User: The target is a bacterial endonuclease domain-containing protein: MHQHRSSKLKSQRDESTPIIREQARDLRKRLTVAERQLWDRLRRKGLGLLKFRRQHPIGPYIVDFYCAKHDLIVEIDGEIHNSQTISDTQRTQELQRRGYRLIRFTNDQVLHHIEAVCAAILAECKKPQ

The starting minibinder is: MTLLEELLQFVNSLGEDYDEQIDKAESIFKTAKADGSPLYKRLAPIYAEVIIELKKEKKEAEQ

Structure prediction before any mutation:
Amino acid sequence: MHQHRSSKLKSQRDESTPIIREQARDLRKRLTVAERQLWDRLRRKGLGLLKFRRQHPIGPYIVDFYCAKHDLIVEIDGEIHNSQTISDTQRTQELQRRGYRLIRFTNDQVLHHIEAVCAAILAECKKPQ
Amino acid sequence: MTLLEELLQFVNSLGEDYDEQIDKAESIFKTAKADGSPLYKRLAPIYAEVIIELKKEKKEAEQ
């Protein structure tokens, strides 16, 4: 019982199925394309002269895009992330507790409605007050 | 700069003439109205104003 439980847990962490691994690879490909397209609009202050950083660390997390001036985090979630997990909820709550605002877009929103995504980012940064 | 002015400048960057800019603004408006999320609910009425302003500017440029 001593070490077998620990080894069994390690084995369970490595027992992802080929279908799950293939789905993860597909999601990373689409997320990478959407990330690249949105970054092309955000980089070099290309959207409203706002400075965004890519793959920015905040505490134990790495966020897709971050604007320090407005404490705004922008993330692109794959379709699997539409199933709200406890880990995703805890991450969101912790980032919000630290004072960040978080908005999310799907791959499809970025790939097919990039101008609306950019408009929404601008509106979030420039809330009327 | 106001939010309306910021969004007008954004749309100006999306097209070379008023017709193209109005088309882009209308696309943004339709996307925001159809989505219905809190973020897009706030965006839709602002872009209705953007469209009105672009059409006004187009008319003035044609005089």

All structures and effects on binding here are computational predictions, not measurements.

Binder I28, on helix 2, rests against target E115, A116 and A119. Which direction does the affinity move with I28Y?

Reply: Sharply downward, by prediction. The variant cannot be placed reliably on the target. A tyrosine ring is probably too large for a spot so close to the target's helix.

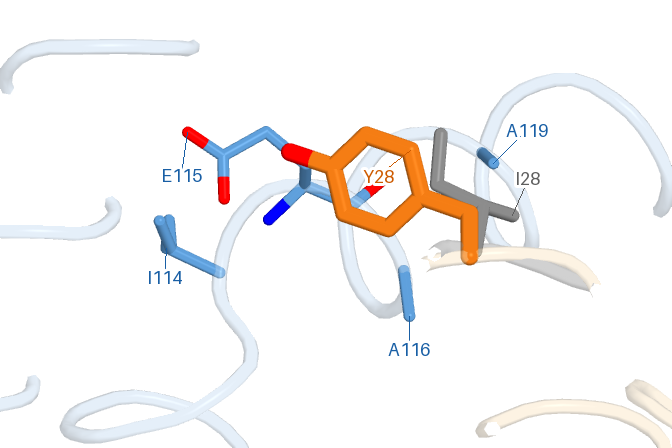
I28Y is overlaid on the parent's pose near target E115, A116 and A119, with the old side chain gray, the new one orange and the target's residues blue. The close-ups each come from a single predicted structure, whose polar contacts are dashed; the discussion ignores those that don't recur across predictions.

User: Binder D23, also on helix 2, has no lasting contact with the target. Is there any binding benefit from D23E?

Reply: No benefit and no harm are predicted. Glutamate keeps the charge and likewise finds no steady partner, so the starting design remains the parent.

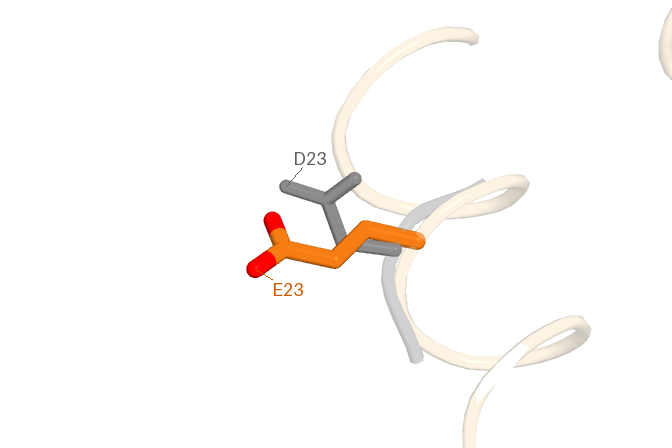
D23E is shown with no target residue near enough to draw.

User: Binder E6 touches target L122 and K126, binder Y40 meets target F105, A116 and A120, and binder L43 covers target A119 and A120. Do E6G, Y40K and L43K together strengthen the binder's hold?

Reply: No, predicted binding gets much weaker, and no dependable complex emerges. The lysines would put charge on a nonpolar patch, and glycine may loosen helix 1, though their effects cannot be separated.

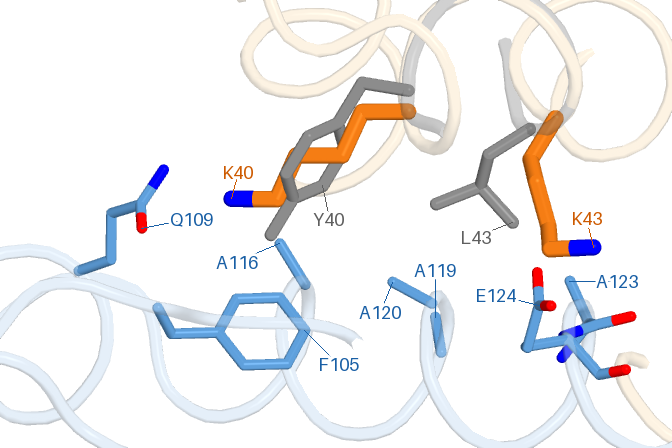
L43K and Y40K are overlaid on the parent's pose near target F105, A116, A119 and A120.

User: Binder L39, on helix 3, nestles against target I103, F105 and A120. Where does affinity go when L39K is paired with E6P?

Reply: The prediction is far downward, with the binder's position left uncertain. Proline can disrupt a helix, and lysine is costly to bury among hydrophobic residues, so either swap could be responsible.

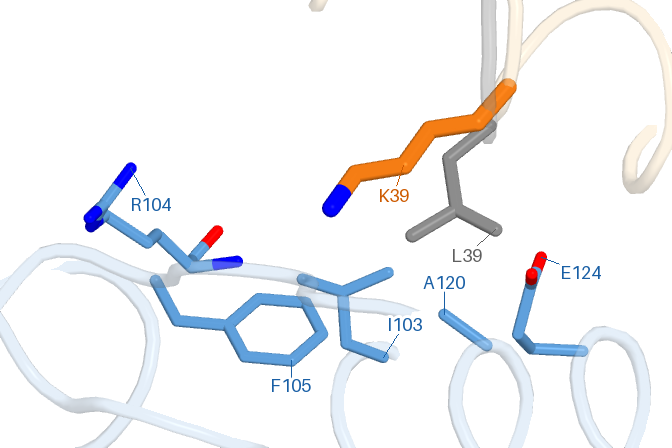
L39K is superimposed on the parent's pose beside target I103, F105 and A120.

User: On binder helix 1, L3 touches target A123 and K126, while F10 lies among target L47, E115, C118, A119 and L122. Any benefit from L3R and F10H along with L43Y?

Reply: None. The set is a large predicted liability, with no trustworthy binding arrangement. Histidine may be too polar to replace phenylalanine, arginine adds charge near target K126, and tyrosine may crowd the target's alanines.

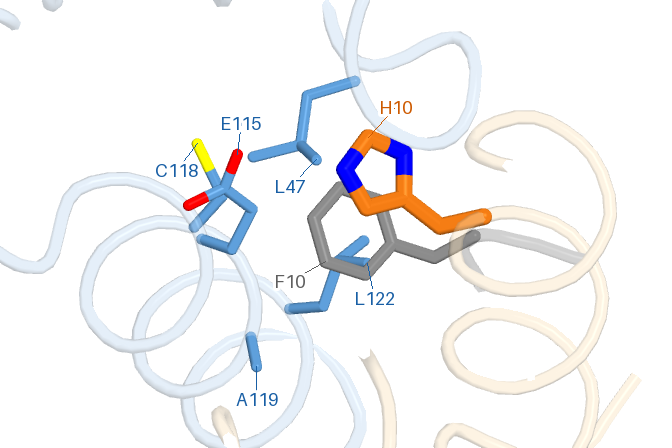
F10H is overlaid on the parent's pose among target L47, C118, A119 and L122.

User: Binder R42 donates a hydrogen bond to the backbone of target A123. Does R42I combined with E6Y tighten the hold?

Reply: No, binding is expected to weaken greatly, and the new contacts are unresolved. Isoleucine's side chain cannot make that hydrogen bond, and tyrosine gives up a negative charge that may suit target K126.

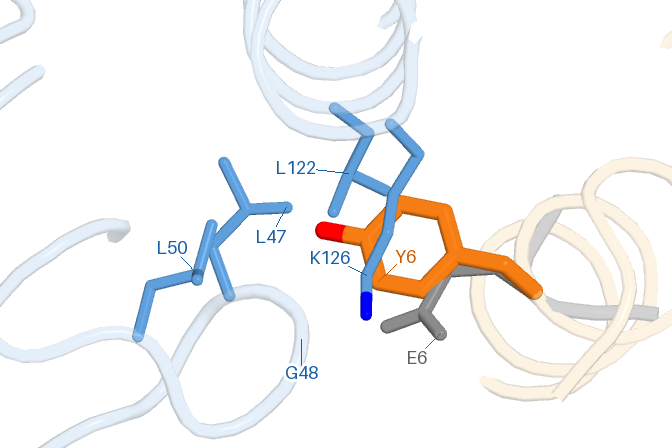
E6Y is set onto the parent's pose near target L47, L122 and K126.

User: Which way does affinity move if E6Y comes with Y40W, replacing the binder tyrosine that meets target F105, A116 and A120?

Reply: Steeply downward in the prediction, without a reliable fit. Every variant lacking binder E6 so far fares badly, but each carries other swaps, so the blame stays unassigned.

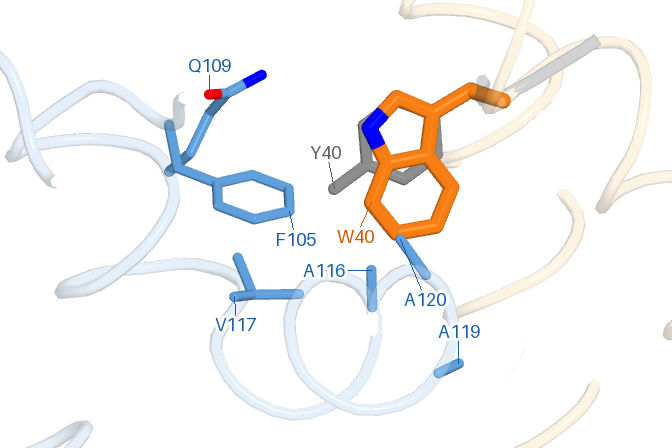
Y40W is overlaid on the parent's pose near target F105, Q109, A116 and A120.

User: Is there any benefit from L39F alone, at the binder leucine beside target I103, F105 and A120?

Reply: None, as predicted binding is weaker. Phenylalanine reaches the same target residues, so the contacts alone don't explain the loss. Leucine's smaller, branched shape probably fits better than a flat ring.

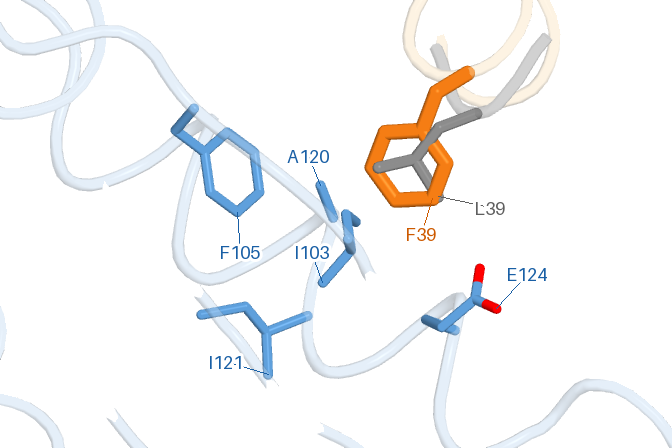
L39F is shown against target I103, F105 and A120.

User: Binder F10 and L43 both touch target A119 and its neighbors. Do F10S and L43K strengthen binding?

Reply: No, computed binding is far weaker, and the binder finds no clear seat. Serine removes a broad hydrophobic surface while lysine brings charge to the target's alanines, likely undermining the center of the interface.

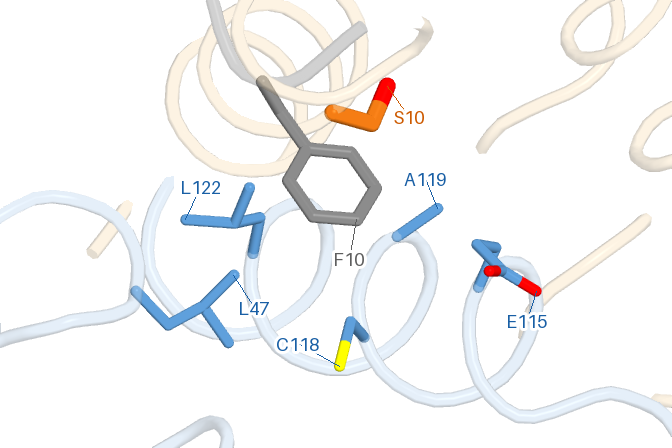
F10S is superimposed on the parent's pose among target L47, C118, A119 and L122.

User: Binder Y47, on helix 3, leans on target A119, as does binder I28. Where does affinity go with E6P, I28R and Y47M?

Reply: It is predicted to fall a long way, leaving no credible placement. Proline may distort helix 1, and arginine may fit poorly where compact isoleucine sits. Methionine's own effect is unknown.

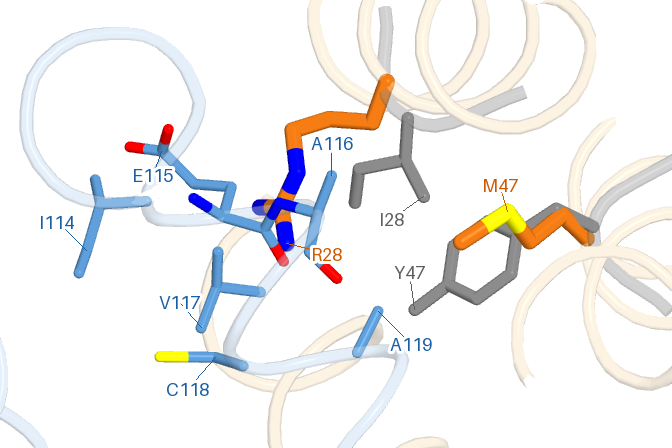
I28R and Y47M are overlaid on the parent's pose near target E115, A116 and A119.

User: Any benefit from L43R by itself, at the binder leucine covering target A119 and A120?

Reply: None. It is a severe predicted liability, enough alone to leave the complex undefined. Alanine side chains offer nothing to offset a buried charge, which may also help explain the variants containing L43K.

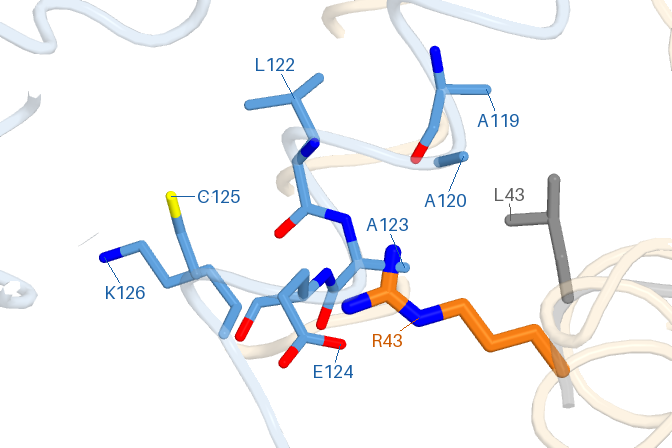
L43R is set onto the parent's pose near target A119, A120 and A123.

User: Binder Q21 has no steady target partner, and binder Y40 sits against target F105, A116 and A120. Do Q21R and Y40W strengthen the hold?

Reply: Yes, predicted binding strengthens, and this variant becomes the parent. Binder W40 keeps tyrosine's partners and adds target Q109, while binder R21 makes no lasting contact. The larger ring plausibly covers more surface, although neither swap is tested alone. Since tryptophan is accommodated here, E6Y looks the likelier problem in the earlier pairing.

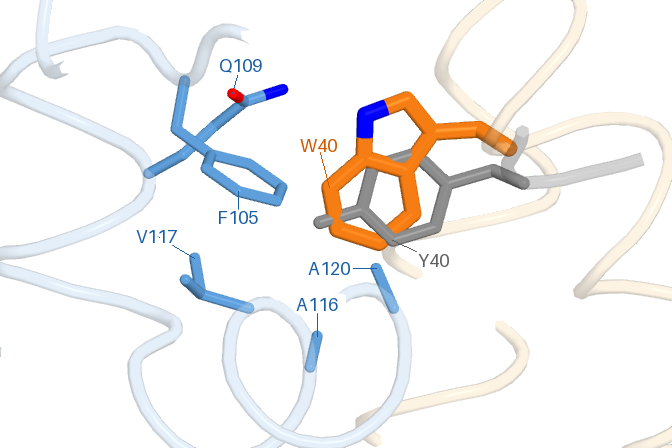
Y40W is shown with target F105, Q109, A116, V117 and A120.

User: Binder D35, in the loop before helix 3, hydrogen-bonds to target Q109. Which direction does affinity take with D35F?

Reply: Upward, by prediction, so D35F joins the parent. The ring lies against target Q109 and H113. Binder W40 also reaches target V117, while binder T31 loses a hydrogen bond to target H113. An exposed hydrogen bond competes with water, so covering these side chains with a ring may be worth more.

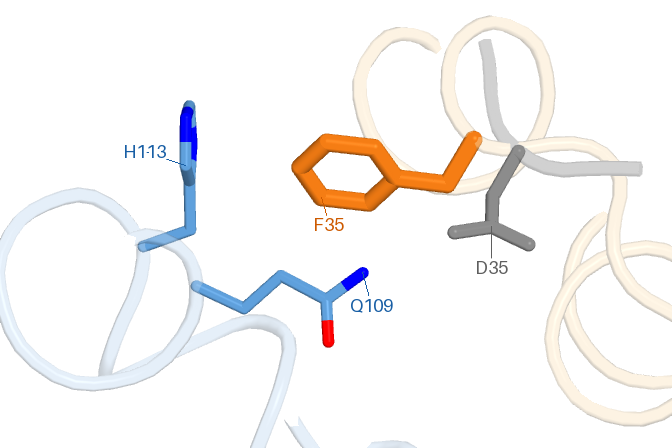
D35F is shown beside target Q109 and H113.

User: Binder Q9, on helix 1, makes no persistent target contact. Is anything gained from Q9E?

Reply: Nothing is gained or lost in predicted binding, and the parent stays. The glutamate doesn't engage the target either, which probably explains why its charge matters little.

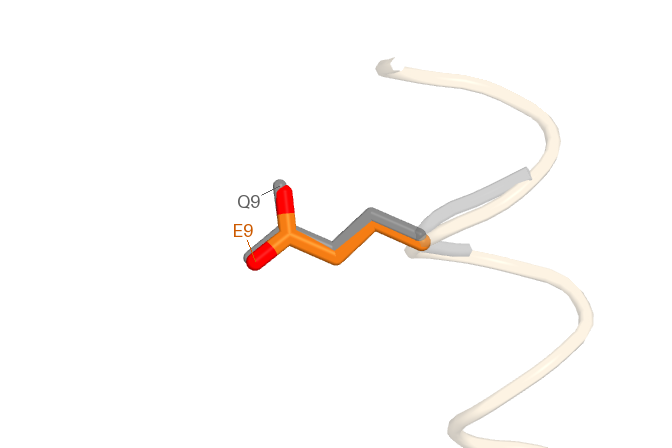
Q9E is shown without any target residue in drawing range.

User: Binder E16, in a loop, and E26, on helix 2, lack steady target contacts, while binder Y47 touches target A119. Do E16D, E26K and Y47F strengthen binding?

Reply: Yes, modeled binding is stronger, and all three pass into the parent. Binder F47 still touches target A119, and the other two still have no steady partner. Elsewhere, binder L7 gains contact with target A119 as binder I28 loses it, and binder T31 regains its hydrogen bond to target H113.

Binder R42 bonds to the backbone of target A123, giving up a salt bridge with target E124 and a close approach to the like charge of target K127. Dropping tyrosine's hydroxyl may suit the nonpolar surroundings, but no single swap can take the credit.

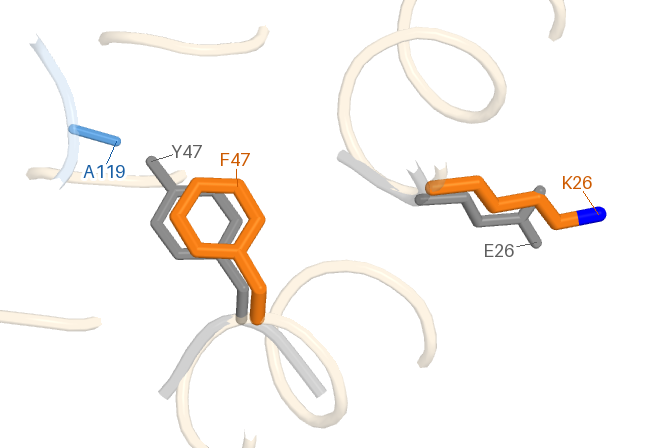
Y47F and E26K are shown with target A119.

User: Binder R42 now has that backbone bond and touches target K127, and binder F10 still sits by target L47, C118 and L122. Where does affinity move with F10T and R42D?

Reply: Far downward, as computed, with no convincing bound arrangement. Threonine probably cannot fill the ring's space, and aspartate cannot donate arginine's hydrogen bond and may repel target E124.

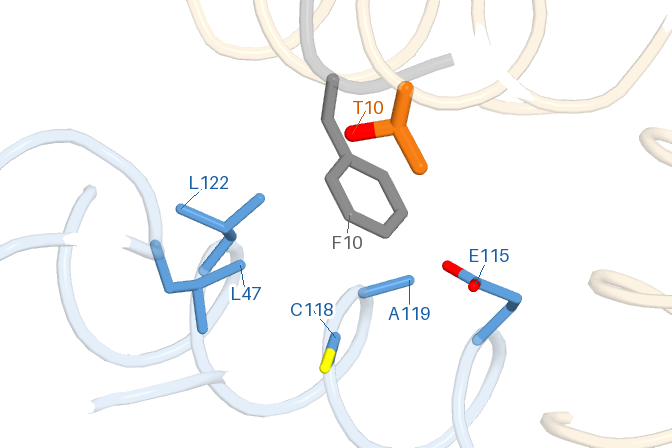
F10T is shown with target L47, E115, C118, A119 and L122.

User: Binder T31, on helix 2, touches target H113 and A116 and hydrogen-bonds to the histidine. Any benefit from T31V?

Reply: Neither benefit nor harm is expected, so the parent keeps threonine. Valine touches the same residues without the hydrogen bond, suggesting that shape matters more than the hydroxyl. Binder R42 also trades its backbone bond for the salt bridge with target E124, near the positive charge of target K127.

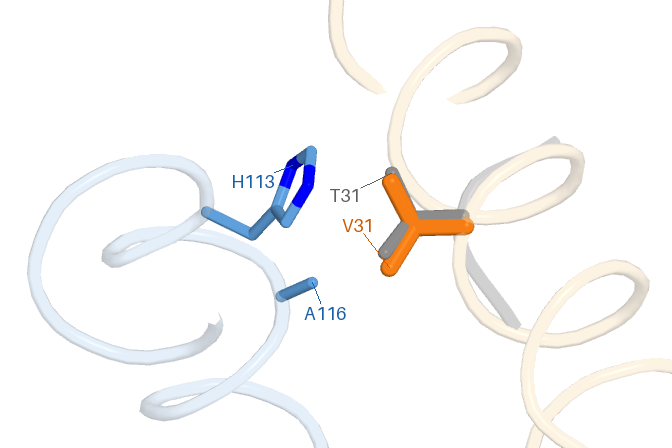
T31V is shown beside target H113 and A116.

User: Binder L3 meets target A123 and K126, binder F10 fills the patch around target C118, and binder I28 touches target E115 and A116. Do L3Y, F10V and I28N improve the hold?

Reply: No, predicted binding is much weaker, and the placement is too uncertain to read contacts from. Valine shrinks a central side chain and asparagine makes a hydrophobic contact polar. Both are plausible causes, while tyrosine's part is unclear.

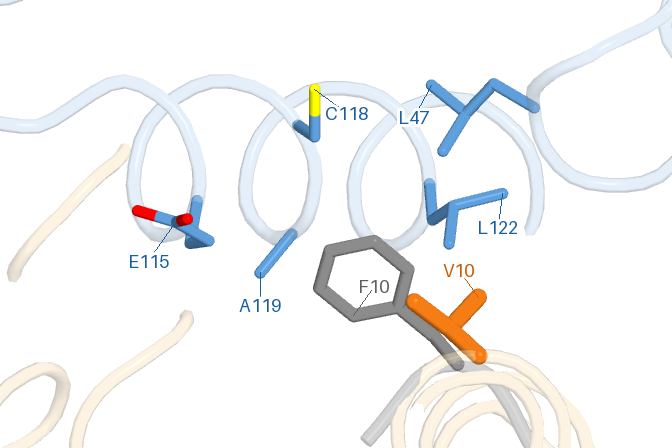
F10V is overlaid on the parent's pose among target L47, C118, A119 and L122.

User: Which design comes out best overall?

Reply: The parent carrying E16D, Q21R, E26K, D35F, Y40W and Y47F does. It is predicted to bind far better than the start, with a confidently modeled interface.

Its sequence is: MTLLEELLQFVNSLGDDYDERIDKAKSIFKTAKAFGSPLWKRLAPIFAEVIIELKKEKKEAEQ

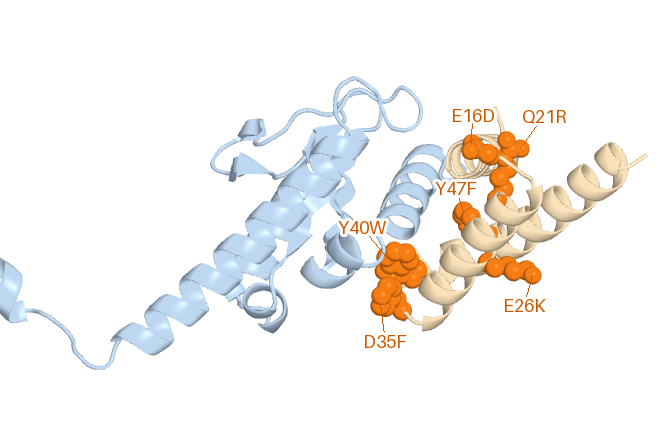
The final complex shows the target in pale blue and the binder in pale orange, with side chains that differ from the start as orange spheres.

User: What does this target want from a binder?

Reply: The predictions favor closely fitted hydrophobic side chains over the target helix bearing A116, A119, A120 and L122. On the binder, that means isoleucine at 28 and leucine at 43, plus leucine at 39 reaching the target strand at I103 and F105. Single swaps at each of these weaken predicted binding. Binder F10 also appears central, although it is only replaced alongside other swaps.

Aromatic rings are favored toward target Q109 and H113. Phenylalanine at binder 35 helps on its own, while tryptophan at 40 belongs to a favorable combination, as does phenylalanine at 47 over target A119. Binder 31 accepts either threonine or valine. Around the edge, the best design keeps binder K24 paired with target E115, binder E6 beside target K126, and binder R42 bonded to the backbone of target A123.

The predictions argue against charge on the alanine-rich patch, bulky rings at binder 28 or 39 and, less directly, small or polar residues at 10 and helix breakers at 6.